Designing an antibody against a DUF7718 domain-containing protein

Our target was a DUF7718 domain-containing protein: MAEKRYLLPVWTDTRIRHYHRTEGRRIVEFSLQLEVEVQGAWREVIRYDTAHDFAHIDRFTLPGKRRKERLELEYAEALTRAERDLKHNWYAYRERFLRGEFP

We started from this antibody Fv, numbered sequentially along each chain: VH: QVQLVQSGAEVKKPGSSVKVSCKASGGEFKFFRVSWVRQAPGQGLEWMGGILPYMDQANYAQKFQGRVTITADESTSTAYMELSSLRSEDTAVYYCARPVDTTDSGNYLAVWGQGTMVTVSS VL: QSVLTQPPSVSGAPGQRVTISCTGGNSNIGAGNYVHWYQQLPGAAPKLLIYGNDKRPSGVPDRFSGSQSGTSASLAITGLQADDEADYYCQSSSGSTIGIFFGGGTQLTVL

Here is the predicted structure of the unmutated complex.
């Protein structure tokens, strides 16, 4: 069983927090979270994780609203999708969040 | 542990381009930002830019914006730096370097390549 | 023009203590950006000595130490040895900053 944790700066005020755990070659747990620094504190923007025994997306607004969406994907596929989504969309998600909108 | 091995020395004419490779071995590649730093003879260290392979995201020092292209190939664990429109002032040793972890200690350079001498002469 | 200012040279005798300063401003070191230190021996690639203001990587002797206060950082070398004769560079960075700034370098001579 292997755990990996990374903190990946992508912009001066933006980072990705990456966690995954494997048993052999199988992903048994992961979390990918886009974070933006606002007024000296790191704020959650969007998170893909496997909490509660299924993959899902949490989206947050700057004022503090939260929206959850279940992903009907196996964990390896969900992680791949999460990585692709954040790679291509992190800037747009940052901009929406800073405007008080859902990412 | 992780090692960075660079391509060999090059002699170039003004106006041409050079592409230096930096191959990583002995550790994970994609999660670690690789930086390119050059040093002209008798001069200090100068950061040119870097790339986070995981995001395929390159960033450049303002001085080099428009002349430098930094890329990464995850399948070969190799970063590349290409400098175009070479001048005699670009004669320098070019280094790649990266951290060994992704802590909140910032972007520090723990592992360095051996350096690639690029000589630009007419 | 360097964002980080180092003295061009320092010197010391074997066994003595020397310090090398690295002065930034309120927008870099004074804003909490970390400082890192490198040693470059003649003809060699730079080697990390100190990261995150005061942390030593494995293999660096404890006679090398770093500190930060206000807008400045300092590298201290105690028990000075002939092999310490080299160029020393500071660098600023932070967890949220992807750019790198080097100081101009300090030539240490061991007399």
């Amino acid at each position: 069983m292997a755990e990996k944790r990374y903190l990946l700066p992508v912009w001066t005020d933006t980072r990705i927090r990456h966690y995954h755990r494997t048993e052999g070659r199988r992903i048994v747990e992961f979390s990918l979270q886009l974070e933006v620094e606002v007024q000296g504190a790191w704020r959650e923007v969007i998170r893909y994780d496997t909490a509660h025994d299924f993959a899902h997306i949490d989206r947050f607004t700057l004022p503090g609203k939260r929206r959850k969406e279940r992903l009907e994907l196996e964990y390896a596929e969900a992680l791949t999708r999460a990585e692709r989504d954040l790679k291509h969309n992190w800037y747009a998600y940052r901009e929406r969040f800073l405007r008080g909108e859902f990412p | 542990q992780v090692q960075l091995v660079q391509s060999g020395a090059e002699v170039k004419k003004p106006g041409s381009s050079v592409k230096v490779s930096c191959k990583a071995s002995g550790g994970e590649f994609k999660f670690f930002r690789v930086s390119w730093v050059r040093q002209a003879p008798g001069q200090g260290l100068e950061w040119m830019g870097g790339i986070l392979p995981y995001m395929d995201q390159a960033n450049y020092a303002q001085k080099f914006q428009g002349r430098v292209t930094i890329t990464a190939d995850e399948s070969t664990s190799t970063a590349y730096m290409e400098l175009s429109s070479l001048r005699s002032e670009d004669t320098a040793v070019y280094y790649c370097a990266r951290p060994v972890d992704t802590t909140d200690s910032g972007n520090y350079l723990a592992v360095w390549g051996q350096g690639t001498m690029v000589t630009v002469s007419s | 023009q360097s964002v980080l200012t180092q003295p061009p040279s320092v010197s010391g005798a074997p066994g003595q203590r020397v310090t090398i300063s690295c002065t930034g401003g309120n927008s870099n070191i004074g804003a909490g950006n970390y400082v890192h230190w490198y040693q470059q021996l003649p003809g060699a690639a730079p080697k990390l000595l100190i990261y995150g203001n005061d942390k030593r990587p494995s293999g660096v002797p404890d006679r090398f130490s770093g500190s930060q206060s206000g807008t400045s950082a300092s590298l201290a070398i105690t028990g000075l040895q002939a092999d310490d004769e080299a160029d020393y560079y500071c660098q600023s960075s932070s967890g949220s900053t992807i750019g790198i700034f080097f100081g101009g370098g300090t030539q240490l001579t061991v007399l």

All structures, and all effects on binding, were computed rather than measured.

The first candidate carried heavy Y54L in CDR-H2 and light T97G in CDR-L3. It was predicted to be a better binder than the start and became the current lead. The leucine kept packing against target E83 but gave up the tyrosine's contact with L8 and hydrogen bonds to H18 and E83. Heavy K30 now formed a salt bridge with target E83, perhaps compensating. The glycine lost only a faint touch on target T12.

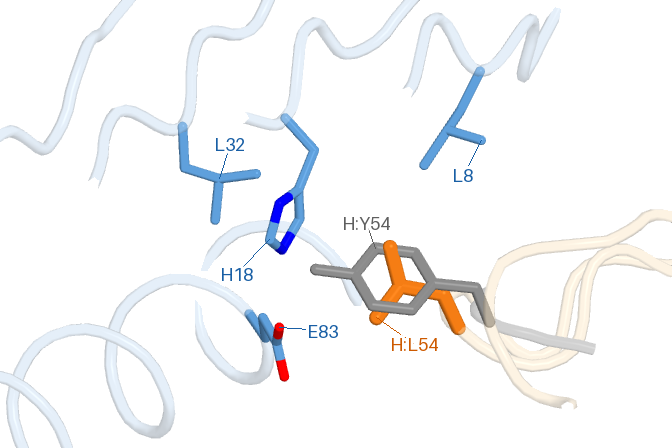
Heavy Y54L is shown near target L8, H18, L32 and E83, with the old side chain gray, the new one orange and the target blue. In every panel, a dashed line is a polar contact in that particular model; a bond that most other predictions lack is treated as absent in the text.

Next came heavy E28D in CDR-H1 and heavy Q57V in CDR-H2. Predicted binding improved, and both were kept. The aspartate retained a hydrogen bond to target Y6 and added a salt bridge to K4. The valine traded a hydrogen bond to the target's V10 backbone for packing on W90 as well as V10, suggesting that this patch suited a nonpolar side chain.

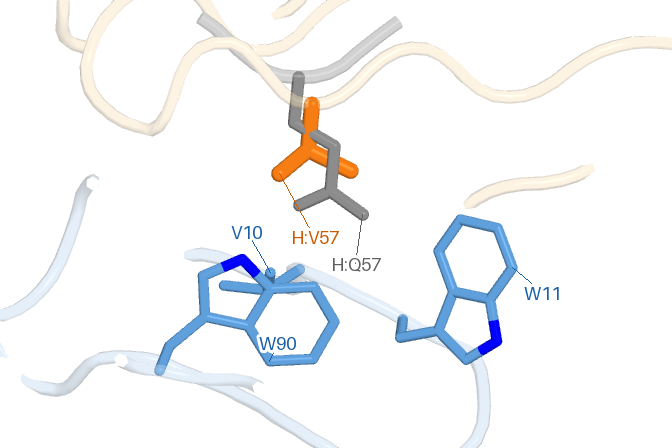
Heavy Q57V is shown beside target V10, W11 and W90.

Heavy L52V with heavy L54K, both in CDR-H2, was computed to be strongly detrimental, so the lead stood. The first leucine had grazed target L8, P9 and V10, and the second had rested on E83. The new complex could not be modelled reliably, leaving no contacts to explain the drop.

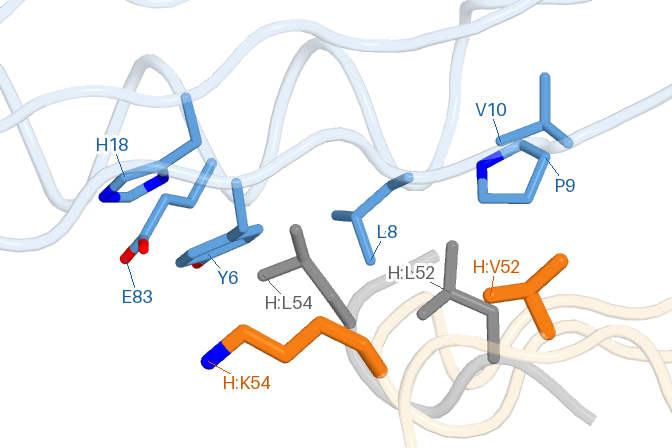
Heavy L54K and L52V appear with target L8, P9, V10 and E83.

With heavy F32G in CDR-H1, heavy L52I and light S96R in CDR-L3, predicted engagement waned, and the candidate was dropped. The glycine still skimmed target Y6, the isoleucine packed on L8 and V10, and the arginine reached beyond T12 to touch D13 and pair with E37. But the salt bridge to target K4 disappeared, as did heavy R33's hydrogen bond to the target's P9 backbone, possibly outweighing those gains.

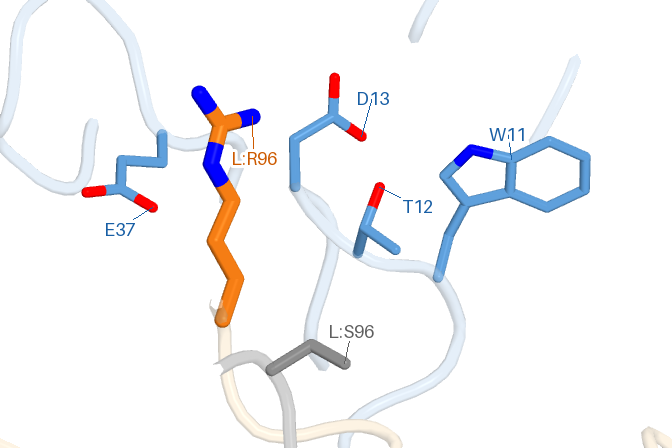
Light S96R is shown among target W11, T12, D13 and E37.

Light S96R returned alongside heavy F32I and, in CDR-H2, heavy N59L. This was a far worse predicted binder than the current lead and was discarded. The two heavy positions lost their faint contacts with target Y6, V10 and W11, and light I98 stopped packing on target W11. The arginine merely grazed target T12, so its earlier salt bridge seemed to depend on context.

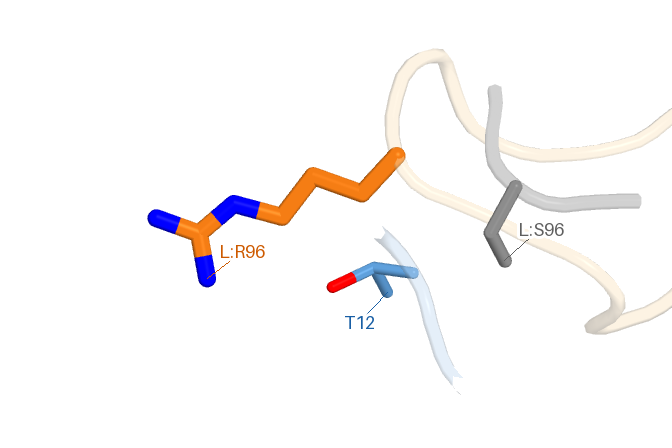
Light S96R appears near target T12, with the old binder laid onto the new pose.

After heavy F31Y in CDR-H1, with light I98V and G99F in CDR-L3, modelled binding improved, giving a new lead. The tyrosine kept its ring against target Y6 and H18 and added packing and a hydrogen bond to E83, a natural partner for a hydroxyl. The valine held target P9 and W11 while exchanging V10 for T12. The phenylalanine also met target T12, where glycine had made no lasting contact.

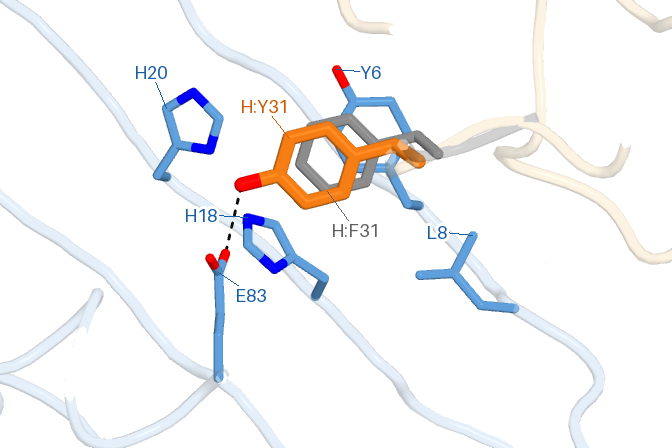
Heavy F31Y is shown with target Y6, H18 and E83.

Heavy F32H, M55L and P99L, one in each heavy CDR, were together predicted to be beneficial and were carried forward. Heavy L55 kept methionine's hydrophobic partners, target V10, I16, L86 and W90, while contact with K87 passed to heavy D56. The histidine touched target Y6 more lightly than phenylalanine had, and heavy position 99 still made no steady contact. These contacts did not clearly explain the gain.

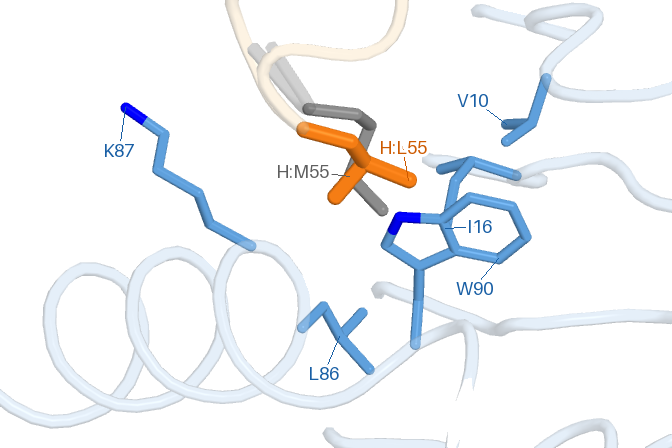
Heavy M55L sits among target V10, I16, L86, K87 and W90.

With heavy D101V and S105E in CDR-H3, computed engagement weakened, and neither was kept. The valine added target L7 to the aspartate's contact with P9, while heavy position 105 stayed off the target. Elsewhere, heavy N59 lost a hydrogen bond to the target's V10 backbone, and some packing on target E83 and K87 vanished.

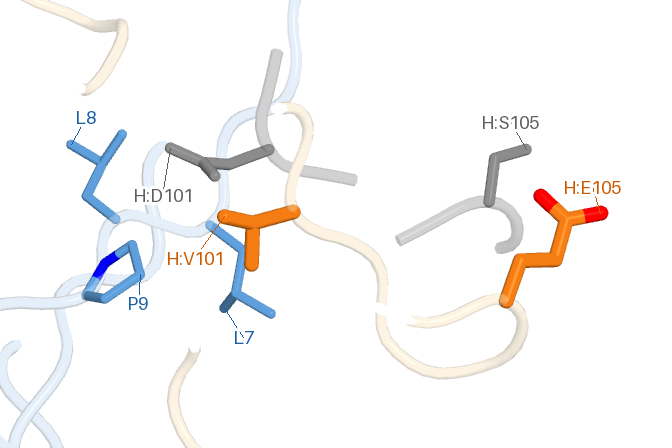
Heavy D101V and S105E appear with target L7, L8 and P9.

Heavy D101V was then paired with light S94N in CDR-L3. The candidate was predicted to bind worse than the current lead and was set aside. The asparagine gained just a brush with target T12, the valine again covered L7 and P9, and the same losses recurred. That pointed to the shared valine, though it was never tested alone.

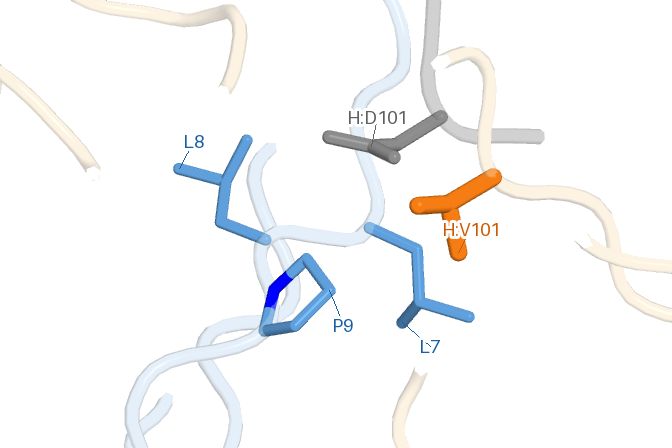
Heavy D101V is shown against target L7, L8 and P9.

After heavy R33L, V57I and N107L, spanning the three heavy CDRs, expected binding fell sharply, and the lead stayed. Heavy L33 added target L8 to the arginine's contact with P9, which heavy position 107 still only grazed. The isoleucine kept target W90 but lost V10, and framework residue heavy E74 lost its salt bridge to target K87. More hydrophobic side chains apparently did not ensure a better fit.

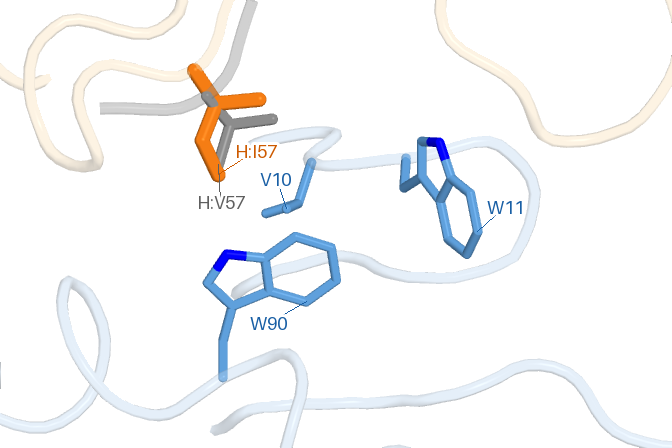
Heavy V57I appears beside target V10, W11 and W90.

Heavy V100E, T103E and S105E put three glutamates into CDR-H3. They were predicted to benefit binding and entered the lead. Heavy E103 kept threonine's packing on target L7 and added a salt bridge to R17, while the other two positions still lacked steady contacts. Heavy D101 also gained a backbone-to-backbone hydrogen bond with target L7 and packing on L8. Charge pairing and a better-seated loop may both have contributed.

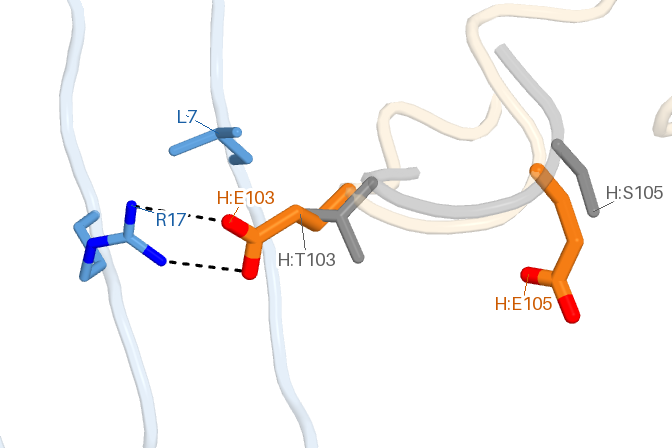
Heavy T103E and S105E are shown with target L7 and R17.

With heavy P53D and L55V in CDR-H2, plus heavy D101T, modelled engagement declined, and the changes were dropped. The aspartate, like proline, only skimmed target K87. The valine gained K87 but lost target I16 and W90, probably being too short to span the patch. The threonine packed on target L7 and P9 but lost L8 and the backbone hydrogen bond.

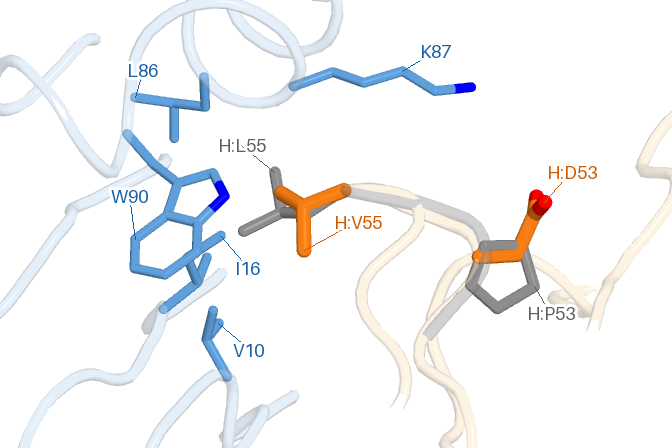
Heavy L55V and P53D appear with target V10, I16, L86, K87 and W90.

Heavy R33V, L52I and D101E gave a much poorer predicted binder than the current lead, which stayed in place. The first two preserved packing on target P9 and L8, respectively. The glutamate packed on target L7 and P9 but lost L8 and the backbone bond, and the salt bridge to target K87 also went. Negative charge alone seemed insufficient at heavy position 101.

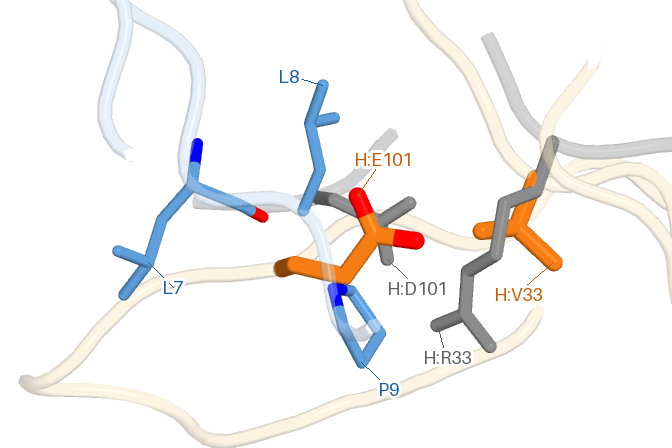
Heavy D101E and R33V are shown near target L7, L8 and P9.

Following heavy V57L, heavy D101V and light V98I, predicted binding was reduced, and none was retained. The leucine kept target V10 and W90, and the isoleucine added V10 and T12 to P9 and W11. That extra packing may not have offset the lost hydrogen bonds from heavy positions 101 and 59 to the target's backbone.

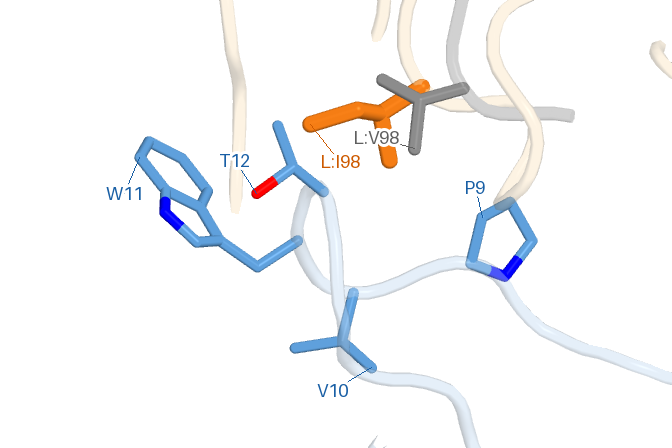
Light V98I lies alongside target P9, V10, W11 and T12.

Heavy L54H, heavy N107Y and light V98P were computed to be severely detrimental and were rejected. In the lead, heavy L54 had rested on target E83, heavy N107 had grazed target L7 and P9, and light V98 had covered target P9 and W11. No trustworthy bound structure emerged, so the cause remained unclear.

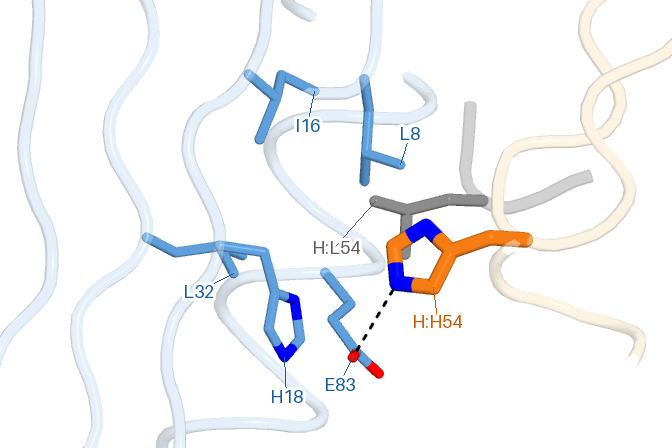
Heavy L54H is shown among target L8, I16, H18, L32 and E83.

With heavy K30Y in CDR-H1, plus heavy L55M and D101I, predicted engagement dropped steeply, and the lead held. The uncharged tyrosine hardly met target E83, forfeiting lysine's salt bridge. The isoleucine kept only target P9, losing L8 and the backbone bond to L7. Methionine retained all of leucine's partners and added target K87, making it the least likely culprit.

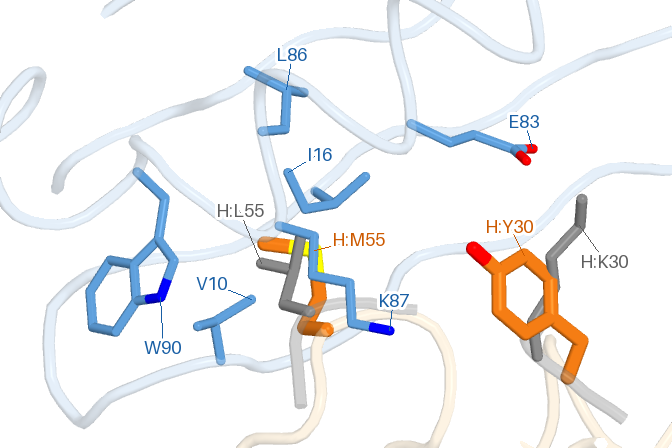
Heavy L55M and K30Y appear with target V10, I16, E83, L86, K87 and W90.

The best design overall was therefore the lead that gained three CDR-H3 glutamates, predicted to bind far better than the start: VH: QVQLVQSGAEVKKPGSSVKVSCKASGGDFKYHRVSWVRQAPGQGLEWMGGILPLLDVANYAQKFQGRVTITADESTSTAYMELSSLRSEDTAVYYCARLEDTEDEGNYLAVWGQGTMVTVSS VL: QSVLTQPPSVSGAPGQRVTISCTGGNSNIGAGNYVHWYQQLPGAAPKLLIYGNDKRPSGVPDRFSGSQSGTSASLAITGLQADDEADYYCQSSSGSGVFIFFGGGTQLTVL

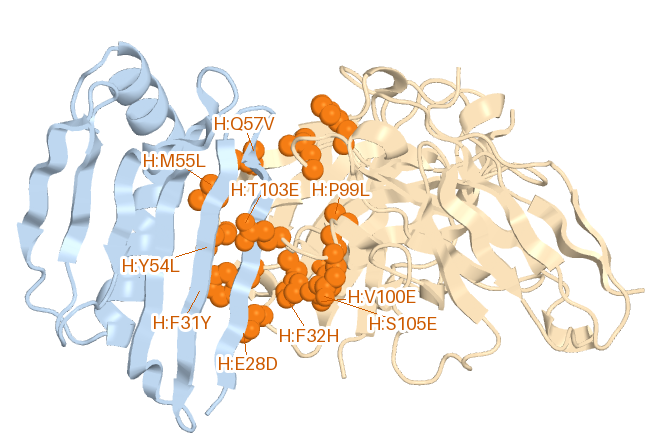
The final complex shows the target in pale blue and the binder in pale orange, with side chains that differ from the start as orange spheres.

So what did this target want? Because changes came in groups, the lessons for single positions remained inferences. The predictions favored aliphatic side chains, heavy L55 and V57, on the patch formed by target V10, I16, L86 and W90, with light V98 and F99 covering target P9, W11 and T12. Around target E83 they favored a positive charge, an aromatic hydroxyl and nonpolar packing, supplied by heavy K30, Y31 and L54. They also favored acidic heavy D28, E74 and E103 opposite target K4, K87 and R17, respectively, and heavy N59 and D101 hydrogen-bonding to the backbone of the target's strand at V10 and L7.

The predictions went against every candidate that replaced heavy D101, L52 or R33, put lysine or histidine at heavy position 54, or put arginine at light position 96. They also disfavored those that shortened heavy L55 or removed heavy K30's charge. Extra hydrophobic contact generally did not pay when it came at the expense of the lead's salt bridges and backbone hydrogen bonds.